User: Which surface of the target, a RiboL-PSP-HEPN domain-containing protein from Actinomycetes, does this nanobody cover?

Target: MTSRGRAEVARRKQRLTSLFKTIDGADLSGELISHYSRYLCILTSGFVEQSVKELVTEYCRKRSSEPIQRYVGSQLKKLRNIDSEKLKQLIESFSVEWWREISEKYPDQLESIGSIATVRNNVSHGGDTGITMSTMLQYFNDACILMDKLSEVFDPE

Starting nanobody: QVQLVESGGGLVQAGGSLRLSCGASGTTLGIFIMGWYRQASGKQRELVASIGLMGTTKYADSVKGRFTISRDNAKNTVYLQMNSLKPEDTAVYYCKAILYRGGKRYDYWGQGTQVTVSS

Predicted starting complex, target first:
Amino acid sequence: MTSRGRAEVARRKQRLTSLFKTIDGADLSGELISHYSRYLCILTSGFVEQSVKELVTEYCRKRSSEPIQRYVGSQLKKLRNIDSEKLKQLIESFSVEWWREISEKYPDQLESIGSIATVRNNVSHGGDTGITMSTMLQYFNDACILMDKLSEVFDPE
Amino acid sequence: QVQLVESGGGLVQAGGSLRLSCGASGTTLGIFIMGWYRQASGKQRELVASIGLMGTTKYADSVKGRFTISRDNAKNTVYLQMNSLKPEDTAVYYCKAILYRGGKRYDYWGQGTQVTVSS
Repeated sequence: MTSRGRAEVARRKQRLTSLFKTIDGADLSGELISHYSRYLCILTSGFVEQSVKELVTEYCRKRSSEPIQRYVGSQLKKLRNIDSEKLKQLIESFSVEWWREISEKYPDQLESIGSIATVRNNVSHGGDTGITMSTMLQYFNDACILMDKLSEVFDPE
Repeated sequence: QVQLVESGGGLVQAGGSLRLSCGASGTTLGIFIMGWYRQASGKQRELVASIGLMGTTKYADSVKGRFTISRDNAKNTVYLQMNSLKPEDTAVYYCKAILYRGGKRYDYWGQGTQVTVSS
């Protein structure tokens, strides 16, 4: 049977990929593409956040009692707009060695996670970002790579 | 400065095939949305095919099933494979590149290559 955590990450990834493809090659003004790119950044940030939460929830569901699952769930609710530092703190709370491997092998992906969080914060405050569609696609691809790695870590199978 | 150069045009009999190429200097095409347009004598320039950053393709109804757009980022080249050519496909074919940067759109055109399909 497919792991619940892996399946949920895959479903969210495919849904967001379809959204990127919908606009890919569209004949739109620079202003409209810019707005859509900011929207896609917000959605990508949400994808990272929800994927991490689903994977940790599944890890705990398989390995802990319901009171511990409830406690972990309450802690995960505080986790918002994940950047590389928040991801480090979360992963290191499970294993310093898991973080060491991820940070050594996926530095570009971690940088992209930080960039996504920065752009989302700027958009939320009405800030102007120069983010391009090609950059946003790069960030999304890096996020997908990292979420696949976290799927292996938190929902092995 | 972005410069687009088309090649592969020429004279071909109806039912034949041609492959157009669009190369670039001064930039990497992989960050551009690419397209082929054509203009027949006395008509408006029309989209033939386009390919996005993720490889999403679009085709004019008149060429669907006969034409294929592709890109090779390693060779910095975009292609239009034209099969089952008809006299109605006779036109000057233009390569177009679209860059979105800083909330602005930049369009670049090649100089065009003639395709003539004889009956």

Advisor: It covers a helix bearing the target's Phe20, Lys21, Asp24 and Gly25, the following loop with Asp27 and Leu28, and helical patches around Ile33 and Ser134. Numbering is sequential along each chain, without an antibody scheme. All structures and binding outcomes here are computational estimates, and none has been measured.

User: In the nanobody's CDR3, Arg105 forms a salt bridge with the target's Asp27 and hydrogen-bonds to the Leu28 backbone. What does Arg105Leu do?

Advisor: It is predicted to diminish binding, so the starting design remains the current lead. The mutant has no reliable pose, but leucine's side chain offers neither charge nor a hydrogen-bond donor, which probably explains the loss.

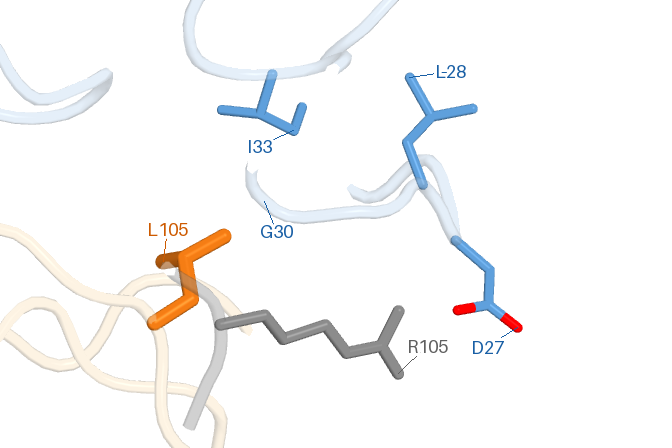
Arg105Leu, overlaid on the earlier pose, with the old side chain gray, the new one orange, and target Asp27, Leu28, Gly30 and Ile33 blue. In every panel, a dashed line is a polar contact in that particular model; the text goes by what most predictions agree on, which may be fewer bonds.

User: Ser50 in CDR2 only grazes the target's Gly25. How does Ser50Asn fare?

Advisor: Predicted binding is stronger, and this mutant becomes the current lead. Asn50 hydrogen-bonds to the Gly25 backbone, its longer amide side chain apparently spanning a gap that serine cannot.

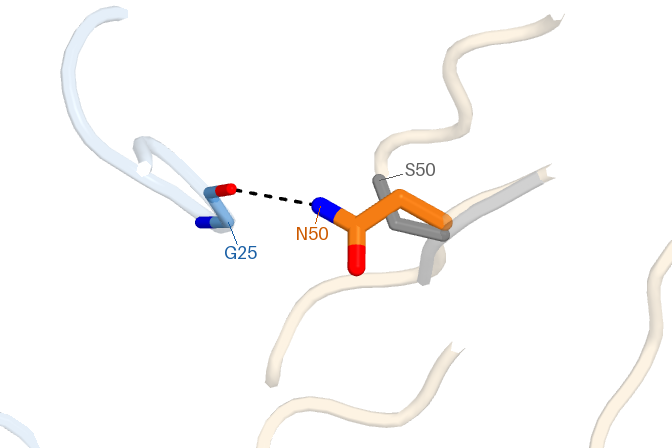
Ser50Asn beside the target's Gly25.

User: What about Lys104Arg in CDR3, where the lysine brushes the target's Gly30?

Advisor: The prediction is essentially unchanged, so lysine stays. Arginine also just brushes Gly30, keeping the positive charge without finding a partner.

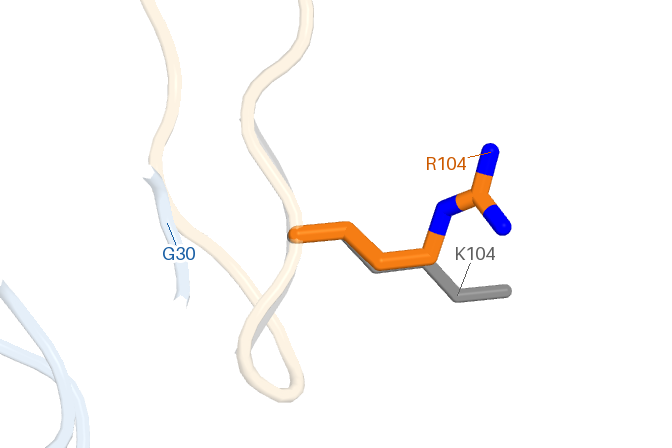
Lys104Arg near the target's Gly30.

User: Tyr100 in CDR3 hydrogen-bonds to the target's Leu28 backbone and rests against Leu28, Gly30 and Ile33. What happens with Tyr100Pro?

Advisor: It comes out about level in the prediction, and Tyr100 is retained. Pro100 instead lies against the target's Met133, with a hydrogen bond between their backbones. The nanobody's Arg101 gains contact with the target's Gly130 and Thr132, including a hydrogen bond to the Gly130 backbone. These new interactions may offset the lost ones.

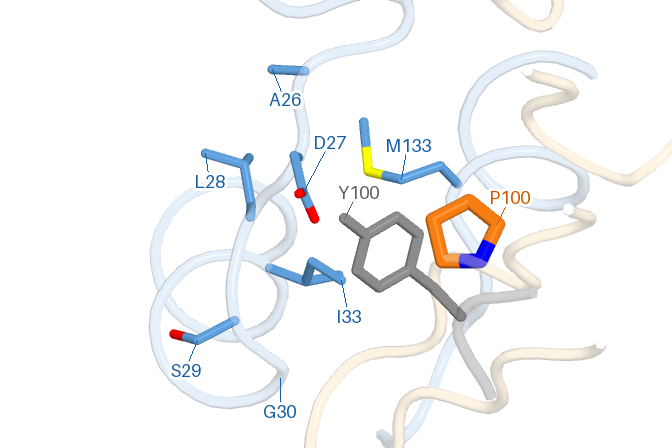
Tyr100Pro with the target's Ala26 through Gly30, Ile33 and Met133.

User: And Arg105Tyr, replacing the arginine that engages the target's Asp27 and Leu28 backbone?

Advisor: This mutant is a far poorer predicted binder and is set aside. No dependable pose emerges. Tyrosine can donate a hydrogen bond but, like leucine, cannot form the salt bridge, suggesting that charge matters here.

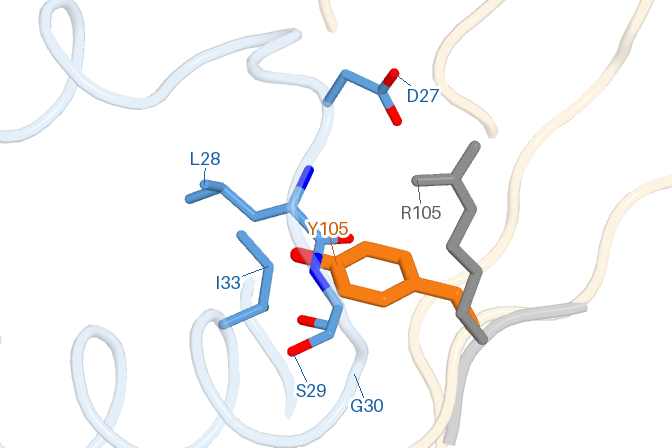
Arg105Tyr, overlaid on the earlier pose, with the target's Asp27 through Gly30 and Ile33.

User: Ile33 in the nanobody's CDR1 sits against the target's Gly25. What comes of Ile33Lys?

Advisor: The swap is predicted to boost binding and joins Asn50 in the current lead. Lys33 hydrogen-bonds to the backbone of the target's Asp24 and Ala26. Carbonyl oxygens at a helix end often lack partners, which may suit lysine's amino group. The nanobody's Thr56 now touches Gly25, while Asn50 loses its hydrogen bond there.

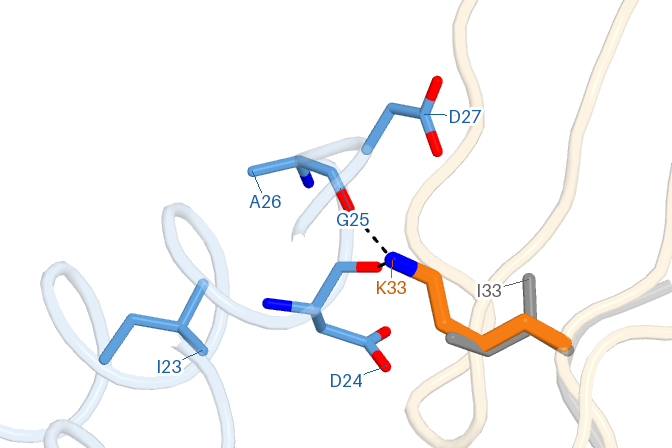
Ile33Lys beside the target's Ile23 through Asp27.

User: Gly102 in CDR3 has no consistent contact with the target. How does Gly102Pro compare?

Advisor: It comes out ahead in the prediction and is carried forward. Pro102 nestles against the target's Gly130 and Thr132, and the backbone of the nanobody's Gly103 gains a hydrogen bond to the target's Ser34. Proline likely both supplies a contact surface and steadies the loop.

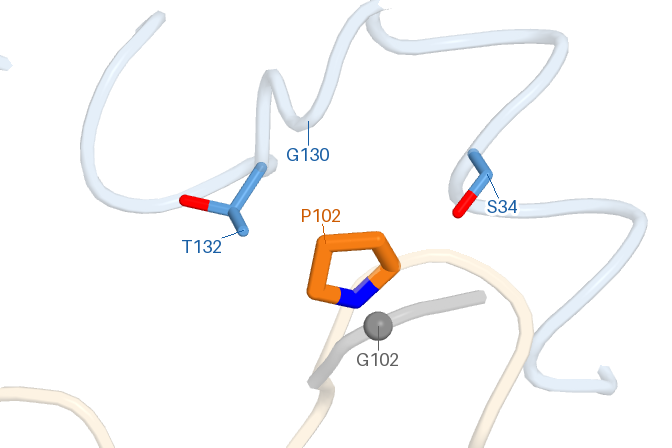
Gly102Pro with the target's Ser34, Gly130 and Thr132.

User: In this current lead, Lys104 still only skims the target's Gly30. What does Lys104Arg do here?

Advisor: Predicted binding again hardly moves, and lysine is kept. Arginine makes the same glancing contact, so this position seems peripheral.

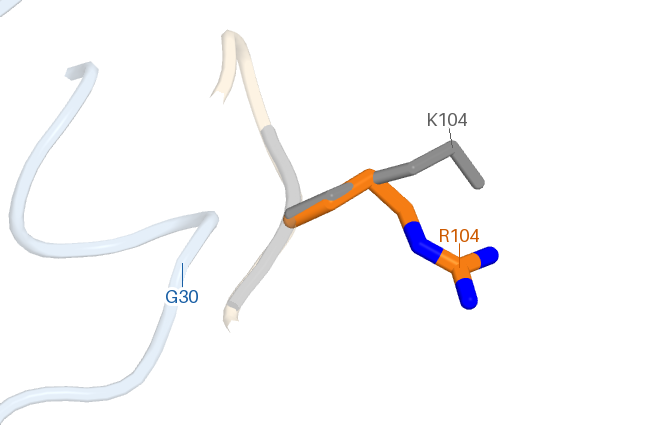
Lys104Arg alongside the target's Gly30.

User: Leu53 in CDR2 now leans on the target's Ser134 and Leu137, and its backbone hydrogen-bonds to Asp24. What about Leu53Phe?

Advisor: That is computed to be unfavorable, so leucine stays. Phe53 keeps the backbone bond but trades Ser134 and Leu137 for the target's Met133. The nanobody's Lys33 regains a bond to the Asp24 backbone that the current lead has lost, evidently without compensating. The flat, larger ring probably fits this patch less well.

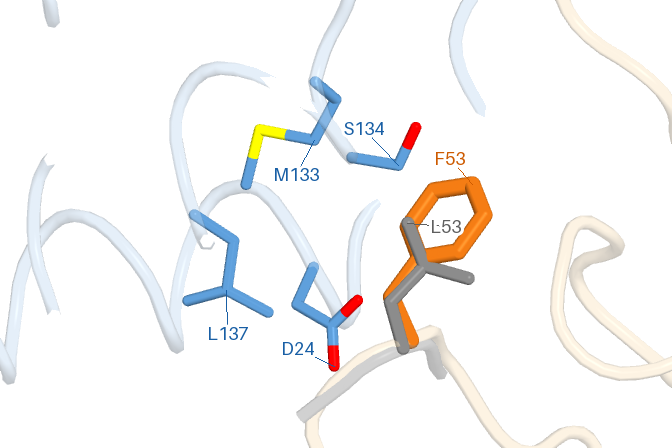
Leu53Phe among the target's Asp24, Met133, Ser134 and Leu137.

User: Gly55 in CDR2 is in marginal contact with the target's Asp24. Does Gly55Glu change anything?

Advisor: It is computed to be roughly neutral and is not adopted. Glu55 scarcely meets Asp24 either, perhaps leaving the like charges apart. The nanobody's Lys33 gains a hydrogen bond to the Asp24 backbone, while Thr56 loses its own backbone bond to that residue.

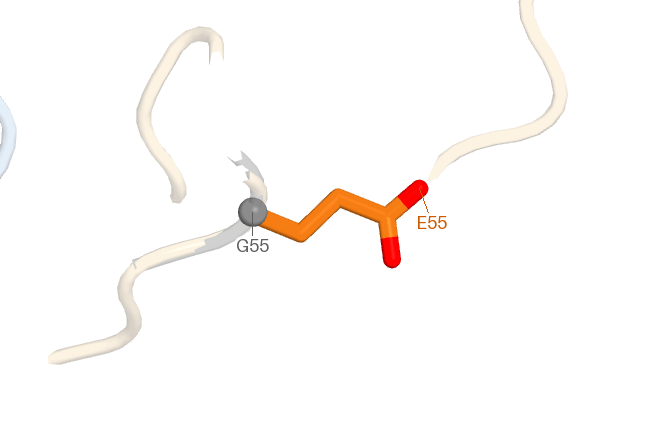
Gly55Glu, with no target residue close enough to be drawn.

User: Met54 in CDR2 lies across the target's Phe20, Lys21, Asp24 and Leu137, with a backbone hydrogen bond to Asp24. How does Met54Val do?

Advisor: Predicted binding is weaker, and methionine is retained. Val54 preserves those contacts except the one with Phe20, and the nanobody's Lys33 again picks up the Asp24 backbone. Short, branched valine seems unable to reach as far into this hydrophobic patch.

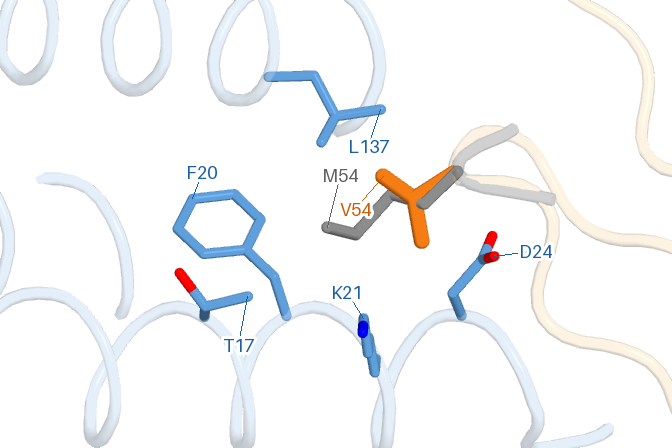
Met54Val with the target's Thr17, Phe20, Lys21, Asp24 and Leu137.

User: What does Pro102Arg do to the CDR3 position resting on the target's Gly130 and Thr132?

Advisor: The mutant comes out behind in the prediction, so proline stays. Arg102 finds no stable contact. Elsewhere on the nanobody, Gly103 gains a backbone-to-backbone hydrogen bond with the target's Glu31, Lys33 gains a bond to the Asp24 backbone, and Thr56 loses its backbone bond to Asp24. Losing proline's snug fit is the likely cost.

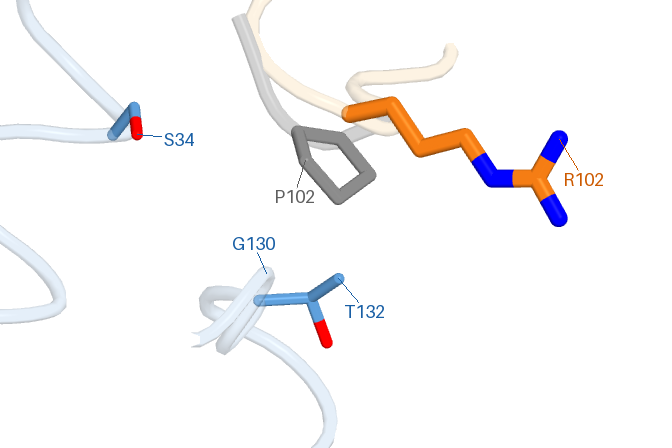
Pro102Arg near the target's Ser34, Gly130 and Thr132.

User: And Pro102Lys, replacing the same proline against Gly130 and Thr132?

Advisor: It is also a poorer predicted binder, leaving the current lead in place. Lys102 makes no lasting contact. The nanobody's Gly103 switches its hydrogen bond from the target's Ser34 to the Glu31 backbone, and Tyr100 adds contact with the target's Ser29. Glycine, arginine and lysine all trail proline, which points to its compact, rigid ring.

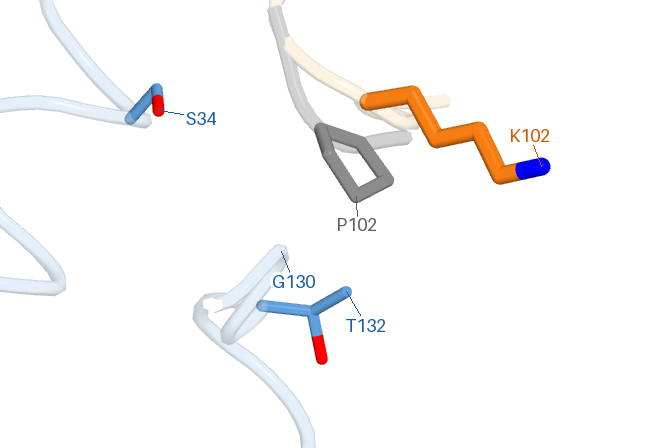
Pro102Lys near the target's Ser34, Gly130 and Thr132.

User: What about Tyr100Phe? The tyrosine still touches the target's Leu28, Gly30 and Ile33 and hydrogen-bonds to the Leu28 backbone.

Advisor: Removing the hydroxyl is predicted to diminish binding, so tyrosine is kept. Phe100 stays against Gly30 and Ile33 but loses Leu28 altogether. The hydroxyl probably anchors the ring. Proline, in an earlier design, may have managed without it by creating different contacts, which phenylalanine does not do.

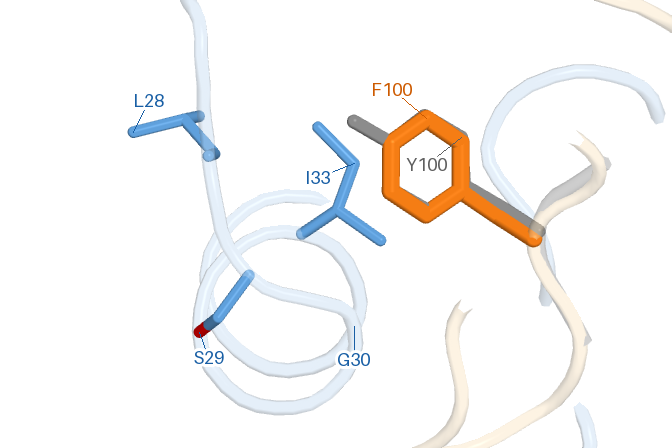
Tyr100Phe with the target's Leu28, Ser29, Gly30 and Ile33.

User: Gly52 in CDR2 lightly touches the target's Asp24. What is the result of Gly52Arg?

Advisor: It is computed to be highly unfavorable, and glycine stays. With no trustworthy pose, contacts cannot explain the drop. Although arginine could in principle pair with aspartate, its bulk may crowd the spot where CDR2 hugs Asp24.

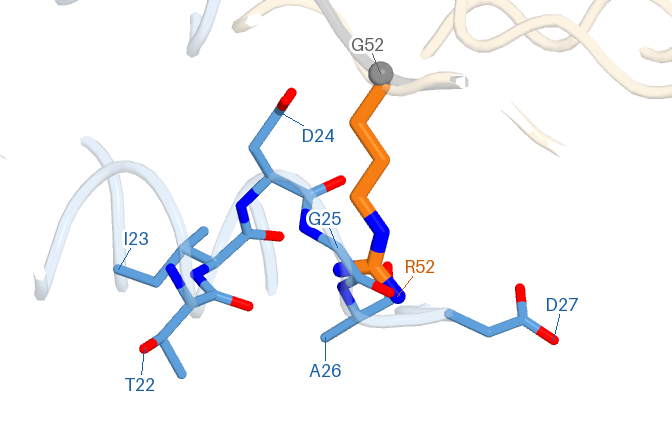
Gly52Arg, overlaid on the earlier pose, beside the target's Thr22 through Asp27.

User: Which design is best overall?

Advisor: The one combining Ile33Lys, Ser50Asn and Gly102Pro. Its predicted binding is far stronger than the starting nanobody's, and its interface is modelled with confidence.

Final nanobody: QVQLVESGGGLVQAGGSLRLSCGASGTTLGIFKMGWYRQASGKQRELVANIGLMGTTKYADSVKGRFTISRDNAKNTVYLQMNSLKPEDTAVYYCKAILYRPGKRYDYWGQGTQVTVSS

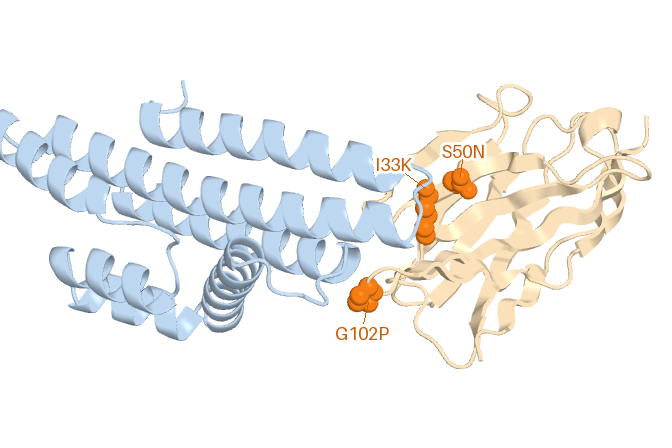
The whole final complex, with the target pale blue, the nanobody pale orange, and side chains that differ from the start as orange spheres.

User: What does this target want from a binder?

Advisor: The predictions favor hydrogen bonds around the target's Asp24 through Leu28, flanked by well-fitted nonpolar contacts. In CDR1, that means lysine at 33 reaching the target's backbone. In CDR2, the binder's Leu53, Met54 and Thr56 hydrogen-bond to Asp24, with branched leucine suiting Ser134 and Leu137 and long, flexible methionine reaching Phe20. Asparagine at 50 helps when introduced, though its hydrogen bond does not persist.

In CDR3, the predictions favor positively charged Arg105 for the target's Asp27, Tyr100 with its hydroxyl for Leu28, and rigid Pro102 against Gly130 and Thr132. The binder tolerates arginine at 104, glutamate at 55 and, with rearranged contacts, proline at 100, all without gain. The predictions argue against phenylalanine at 53 or 100, a short side chain at 54, long basic ones at 102, and above all arginine at 52 or an uncharged replacement such as tyrosine at 105.